# Side-chain swaps in a minibinder against an Aquincola phosphoglycerate mutase family protein

The target was a phosphoglycerate mutase family protein from Aquincola, possibly just one domain of it.

Target sequence: MTHIMLIRHAEKPEDEADLSLSPRGWQRAGALVRFFAPVDAAAVRRHIEQPGHVFAARATDEHPSPRPRLTVEPLAEELGLQVDERFSASEPVSHVAQVLRLLSGPVVVSWRHDELPALANALLGREEAPTRWPDHRFDLVWVVHRTPGGWNFTQVPQRVLPGDATQGIARRLRSAAA

Starting minibinder: MEWDDMSEETFKELLEWLQDQAENGPSGDDPDEAYWAAWILKEDSDSPEVDRLYRRFKRRRRR

Structure prediction before any mutation:
């Protein structure tokens, strides 16, 4: 069965000129290695599988930050994989979903939060994911996976750094004050 | 590369955190955090201190 594990890129610096990750963001990128590829079988998280493919939204003139790739570079290095950047976040989600669904083995996808709900729903073939990935969450995995009953959606908190939340995102988010 | 835009503030903060990990032991639930932070800094710096920290945490990784 194929697990497609969607994440937002890791934390960004306060300095907008710094297109890389913040110190906490780099700590997250490193911690994701053992999150997705645990050494000890007892550390395996439910619904999380070691990926055979790693995708990241490609930087473009419109969105020049390489943070999606940076977030998964330690993971890709450990596993001997290349980060697949064939798609930017501007690619139609139906095309991205079609390619991802056809891959053999588990997939990690590092993306931008604005586009994650549409991508998740395209993978599911229905409207089920929360309508928004909140601006302050960097610590979650949305898992889309095939079962005998069809494609299912599950949220897995990462819980890899101090202060990470223990809960997913409510499917019907209330508006936050601006 | 893309992280050649890492600010001096970010570099310094990561290095200080890494030095603390060497002195006081790894924090958090993933002991590899320090190794990967050192790996990132080593990609960005020829500093002998960074190289020493990288080698130290490379030897201490669980495999």
């Amino acid at each position: 069965m194929t697990h497609i594990m969607l994440i937002r890129h890791a934390e960004k610096p306060e300095d907008e000129a710094d297109l890389s990750l913040s110190p906490r963001g780099w700590q997250r990128a490193g911690a994701l290695v053992r999150f997705f590829a645990p050494v000890d079988a007892a550390a395996v998280r439910r619904h999380i599988e070691q990926p055979g493919h790693v995708f990241a939204a490609r930087a473009t003139d419109e969105h020049p930050s390489p943070r999606p790739r940076l977030t998964v570079e330690p993971l890709a290095e450990e596993l001997g994989l290349q980060v697949d950047e064939r798609f930017s976040a501007s690619e139609p989600v139906s095309h991205v979903a079609q390619v991802l669904r056809l891959l053999s083995g588990p997939v990690v996808v590092s993306w931008r939060h604005d586009e994650l709900p549409a991508l998740a729903n395209a993978l599911l073939g229905r409207e089920e994911a929360p309508t928004r990935w909140p601006d302050h969450r960097f610590d979650l995995v949305w898992v889309v996976h095939r079962t005998p009953g069809g494609w299912n959606f599950t949220q897995v908190p990462q819980r890899v750094l101090p202060g990470d939340a223990t809960q997913g995102i409510a499917r019907r988010l209330r508006s936050a004050a601006a | 590369m893309e992280w050649d835009d890492m600010s001096e503030e970010t570099f310094k903060e990561l290095l200080e955190w890494l030095q603390d990990q060497a002195e006081n032991g790894p924090s958090g639930d993933d002991p590899d955090e320090a190794y990967w932070a050192a790996w990132i800094l080593k990609e960005d710096s020829d500093s002998p201190e960074v190289d020493r920290l990288y080698r130290r945490f490379k030897r201490r990784r669980r495999r």

All structures and binding effects described here are computed estimates, and it would take experiments to confirm them.

## 1. D5E+S7Y

The first variant lengthened one loop side chain near the binder's N-terminus and made another aromatic. The starting design, which served as the reference, could not be placed reliably on the target, so neither D5 nor S7 had known partners. The pair was predicted to destabilize the complex. Its placement was just as uncertain, leaving no contacts to explain the result.

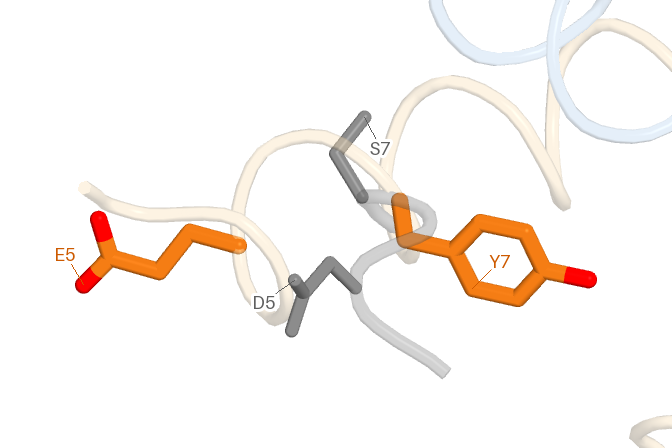
D5E+S7Y with the old binder superposed on the new pose, old side chains in gray and new in orange; target residues, blue in these close-ups, are too distant to appear. Throughout, dashed lines are the polar contacts of just the one model drawn; the text follows the consensus of the predictions, so the two can differ.

## 2. E2Q+R61Y

These swaps removed a charge from the loop at each end of the binder, where E2 and R61 had no assignable contacts. The result was a predicted loss. The binding mode remained undefined, and the effects of the two swaps could not be separated.

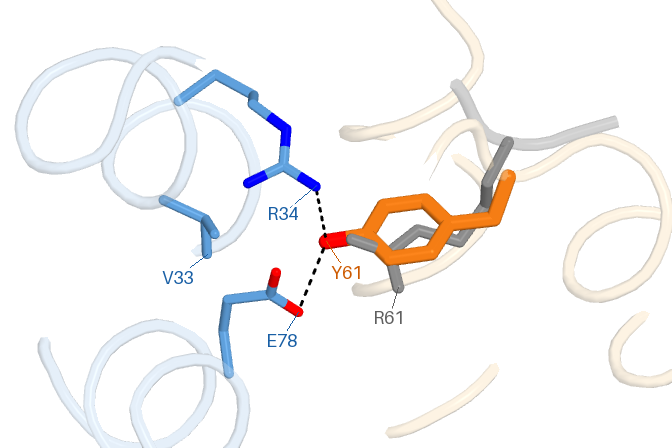
R61Y with target V33, R34 and E78.

## 3. W36Y

W36, in the binder's second helix and likewise without established partners, became tyrosine. This was predicted to destabilize the complex. Tyrosine offers a smaller, more polar ring, but with no trustworthy model of the interface I could not say whether that mattered.

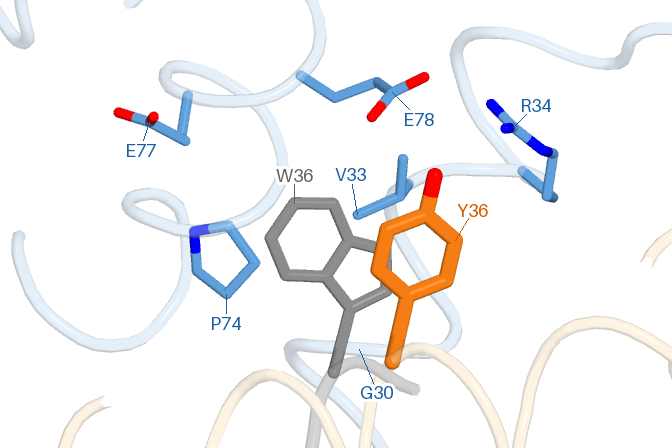
W36Y with target G30, V33, R34, P74, E77 and E78.

## 4. R62Q+R63N

The binder's two C-terminal arginines, whose contacts were unknown, became neutral amides. The variant came out as a predicted loss. It made the tail less positive but settled into no convincing position, so any electrostatic explanation would be a guess.

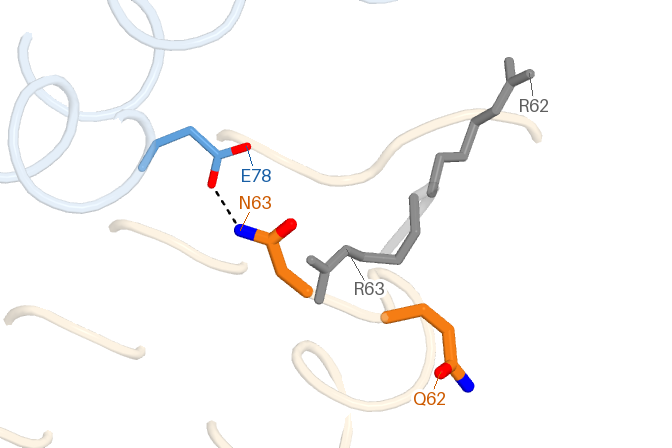
R62Q+R63N with the old binder superposed on the new pose, and target E78.

## 5. L14F

In the binder's first helix, L14 had no defined partners and was replaced by phenylalanine. The swap was predicted to destabilize the complex. A rigid ring needs a differently shaped space from a branched leucine, though the docking was too doubtful to reveal any misfit.

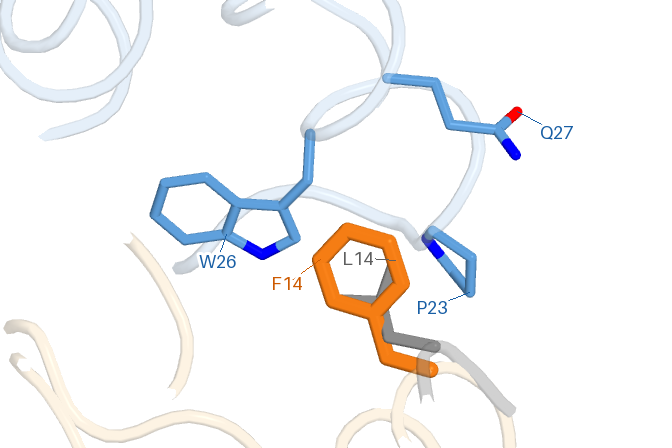
L14F with target P23, W26 and Q27.

## 6. S7M

Binder S7, still without known contacts, was changed alone to the longer, greasier methionine. A predicted loss followed. No dependable interface emerged to account for it.

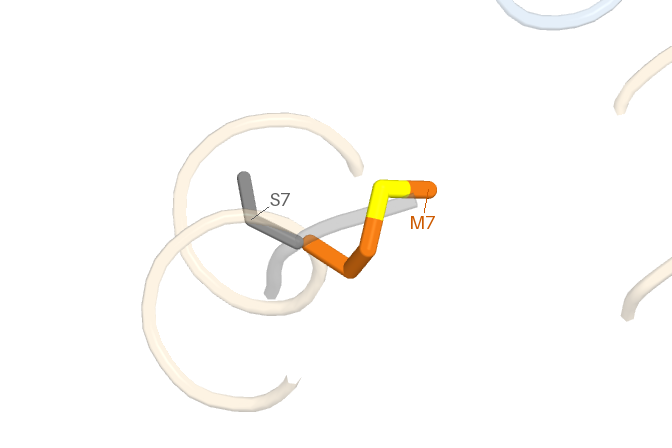
S7M with the old binder superposed on the new pose and no target residue near enough to draw.

## 7. L14V+I40F+R61K

This variant shortened L14 in the binder's first helix, put a ring at I40 in the second, and exchanged one basic residue for another in the tail. None of the three had assigned partners. Together the swaps were predicted to destabilize the complex. The orientation stayed unresolved, and no single swap could be blamed.

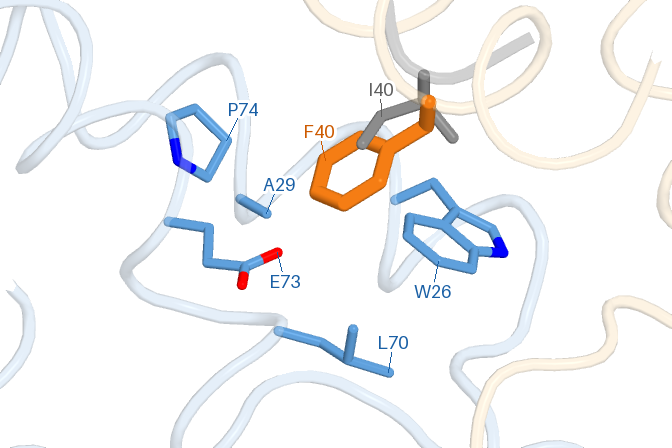
I40F with target W26, A29, L70, E73 and P74.

## 8. E13R

Here the charge was reversed at E13, a residue in the binder's first helix with no established contacts. The outcome was a predicted loss. Once again the binder lacked a credible position on the target, and the cause remained unclear.

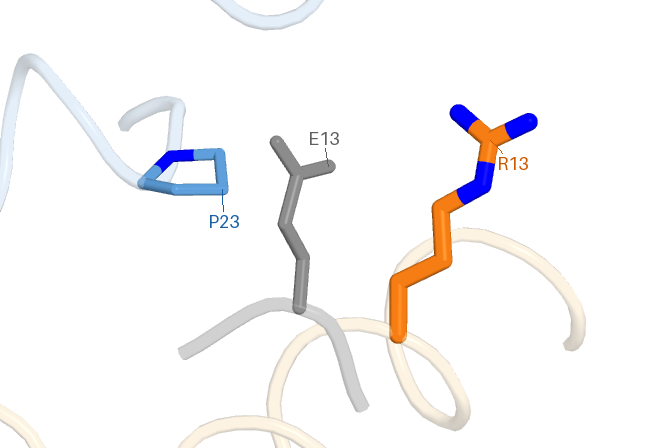
E13R with target P23.

## 9. W3R+E33T

W3 in the binder's N-terminal loop became arginine, and E33 in its second helix became threonine. Neither old residue had identifiable partners. The pair gave a large predicted gain and became the reference.

The binder now had a well-defined position. Its R3 formed a salt bridge with target E73, although it also lay near the positive charge of target R69, and its T33 rested against target Q27. The salt bridge may have helped anchor the loop, while a small neutral threonine may have suited the helix face better than glutamate. Neither swap was tested alone, so the credit belonged to the pair.

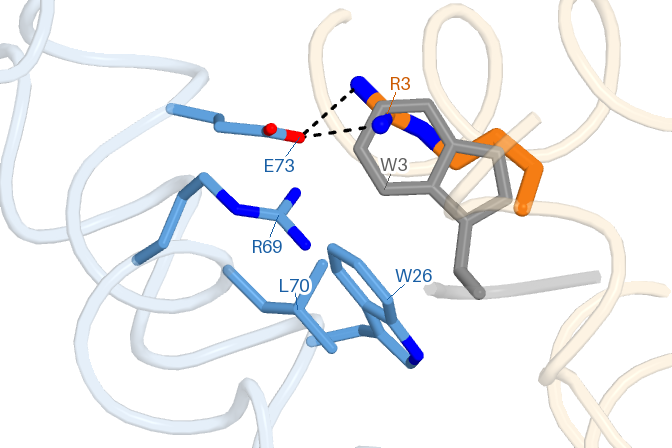
W3R with target W26, R69, L70 and E73.

## 10. I40M

In this reference, I40 on the binder's second helix lay against target W26. Replacing it with methionine was predicted to destabilize the complex.

M40 kept that contact and also reached target P74, so the contacts did not explain the loss. A flexible methionine may cost more to fix in place than a compact isoleucine. Whatever the cause, touching more of the target was not enough.

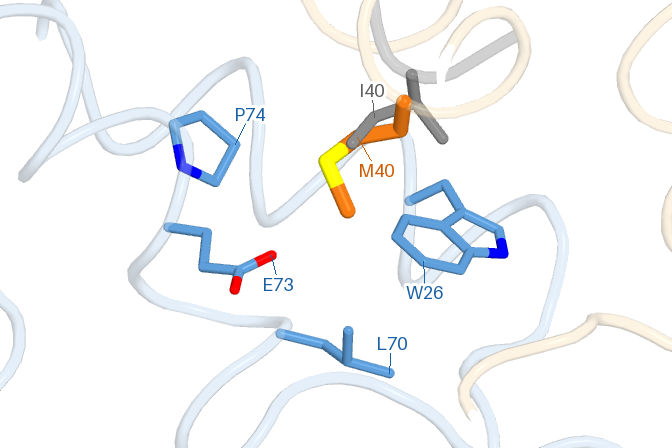
I40M with target W26, L70, E73 and P74.

## 11. A37V

A37, also on the binder's second helix, made no persistent contact with the target. Valine there was predicted to stabilize the complex, and the variant became the reference.

V37 reached target Q27, while binder T33 let go of that residue and binder I40 picked up target P74. The two added methyl groups probably filled space that alanine had left open, perhaps seating the helix a little differently. This gain could be assigned to a single swap.

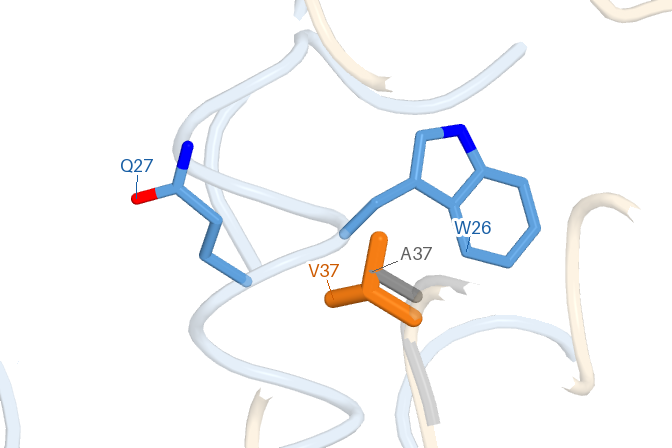
A37V with target W26 and Q27.

## 12. D32W+W39K

Both positions lay in the binder's second helix. D32 sat against target R34 and formed a salt bridge with it, while W39 covered target P74 and E77. Changing them to tryptophan and lysine produced a predicted loss.

W32 touched target R34 and V39, and K39 formed a salt bridge with target E77 but no longer covered the proline. Binder I40 also lost target P74, and binder R61 moved away from target R34 and lost its salt bridge to target E78. Meanwhile binder D30 paired with target R34, and binder T33 returned to target Q27. An exposed ion pair may have been poor compensation for the nonpolar cover over target P74, though the bulky W32 could also have contributed.

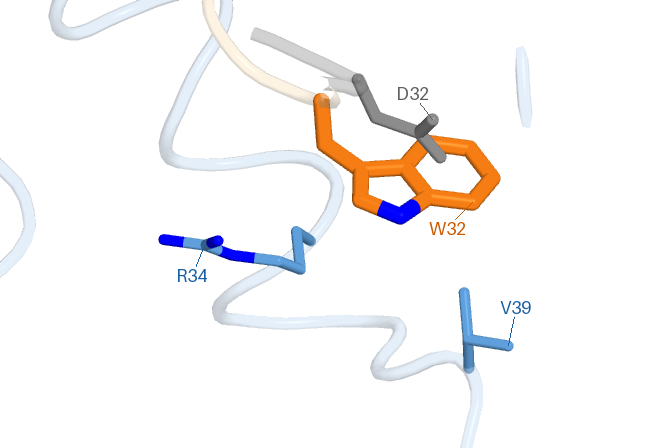
D32W with target R34 and V39.

## 13. D32G

This swap removed the side chain of binder D32, and with it the group that paired with target R34. Predicted stability was essentially unchanged, and the reference was kept.

G32 only grazed the arginine, but nearby binder D30 formed a salt bridge with it, and binder T33 regained target Q27. The neighboring aspartate apparently stood in for the missing one, which would explain why an attractive-looking ion pair proved dispensable.

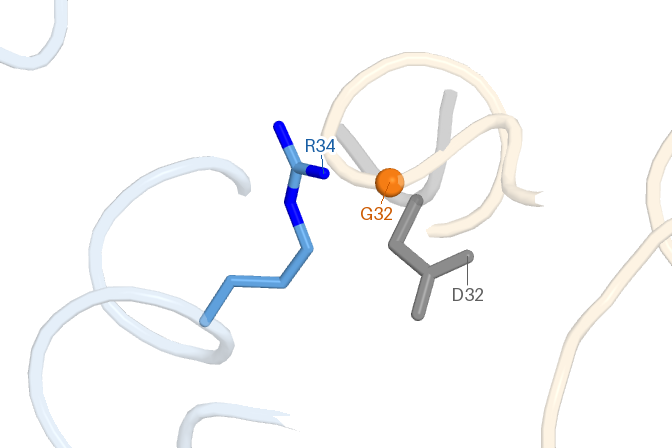
D32G with target R34.

## 14. S7E+D32N+R61K

In the reference, binder S7 brushed target D18, and binder D32 paired with target R34. Binder R61 formed a salt bridge with target E78 while lying near the like-charged target R34. The three swaps together were predicted to destabilize the complex.

E7 pressed against target D18, bringing two negative charges together. N32 still touched target R34, with binder D30 again supplying the salt bridge, and K61 kept the link to target E78 without the close approach to the arginine. Since position 32 had tolerated losing its charge, repulsion at E7 was the likeliest cause, although it was not isolated.

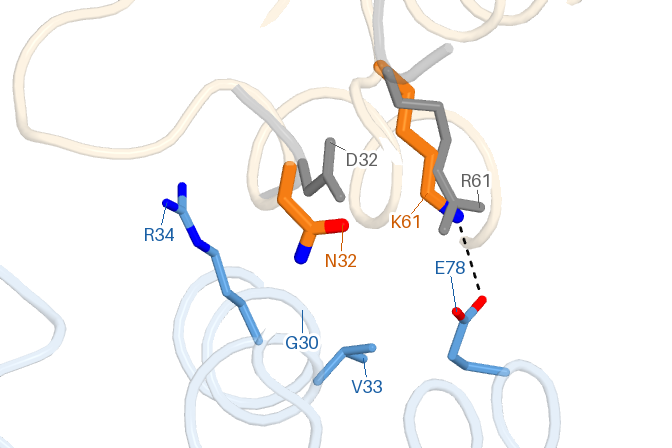
D32N+R61K with target G30, V33, R34 and E78.

## 15. D4F+D5N+P31I

D4 in the binder's N-terminal loop and P31 in its second helix had no lasting target contacts, while D5 only skimmed target D18, S20 and L70. The combination brought a predicted gain and became the reference.

F4 lay against target W26 and E73 and made a backbone hydrogen bond to target S20. N5 lightly touched that serine, I31 remained out of steady contact, and binder D29 now leaned on target R34. The new ring against the target's tryptophan was the most visible explanation, but removing two negative charges near target D18 and E73 may also have helped. So might replacing the proline, through an effect on the binder's own shape.

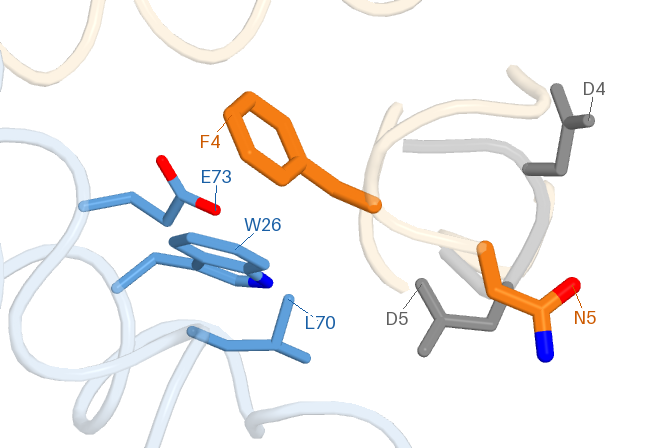
D4F+D5N with the old binder superposed on the new pose, and target W26, L70 and E73.

## 16. E2K+I40M+R62L

Binder E2 had no regular partner, and binder I40 rested on target W26 and P74. In the binder's tail, R62 lay along target V39 and formed a salt bridge with target D40. The three swaps left the predicted stability about where it was, and they were not carried forward.

M40 kept the isoleucine's partners, while neither K2 nor L62 held on to the target. The hydrogen bonds from binder F4 to target S20 and from binder S7 to target D18 disappeared, and binder T33 returned to target Q27. The contacts did not explain why these losses cost so little. Methionine alone had been unfavorable earlier, so either another swap offset it or it mattered less in this background.

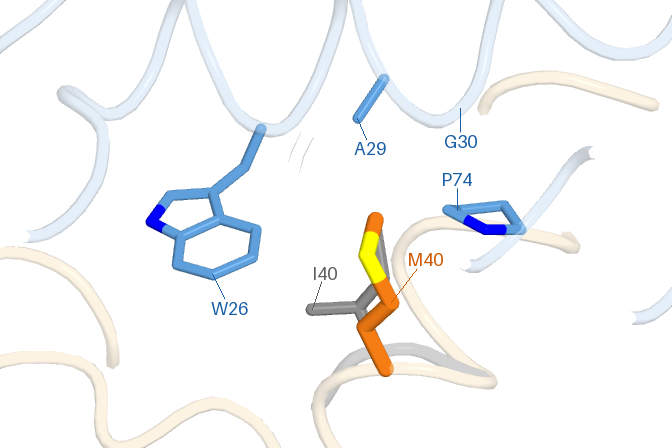
I40M with target W26, A29, G30 and P74.

## What the predictions favored

The best design was variant 15, carrying W3R+D4F+D5N+P31I+E33T+A37V. It had a confidently modelled interface and represented a large predicted gain over the start.

Final minibinder: MERFNMSEETFKELLEWLQDQAENGPSGDDIDTAYWVAWILKEDSDSPEVDRLYRRFKRRRRR

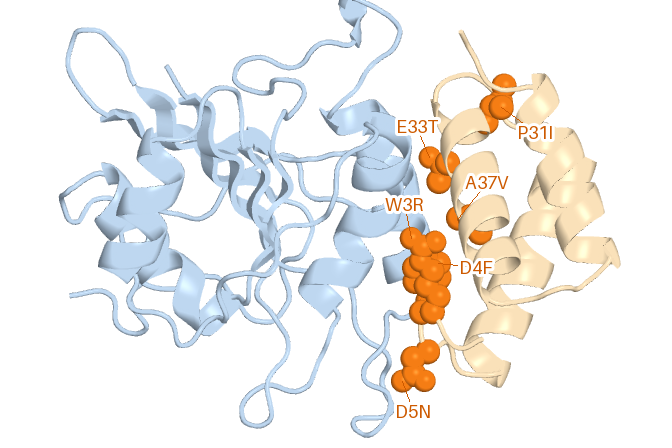
The whole final complex, with the target in pale blue, the binder in pale orange and the side chains that differ from the start as orange spheres.

The predictions favored nonpolar and aromatic side chains over the target's helical surface. Binder F4, M6, L14 and I40 gathered around target W26, while binder W36, W39 and I40 covered target P74, with W36 extending to target G30, V33, E77 and E78. Binder T10, E13 and L14 met target P23, and binder W17 and V37 met target Q27. The most direct evidence supported valine over alanine at binder position 37 and, in one background, isoleucine over methionine at 40. The small, neutral binder T33 fitted beside target A31.

Around this core, the models favored complementary polar groups: binder R3 opposite target E73, a basic residue at binder 61 opposite target E78, and the binder's small S7 hydrogen-bonded to target D18. An acid near target R34 recurred, but binder position 30 or 32 could supply it. The salt bridge from binder R62 to target D40 appeared expendable, at least alongside other swaps. On the evidence of combined swaps only, the predictions argued against placing an acid at binder position 7 beside target D18, and against giving up the aromatic cover over target P74 for an extra salt bridge.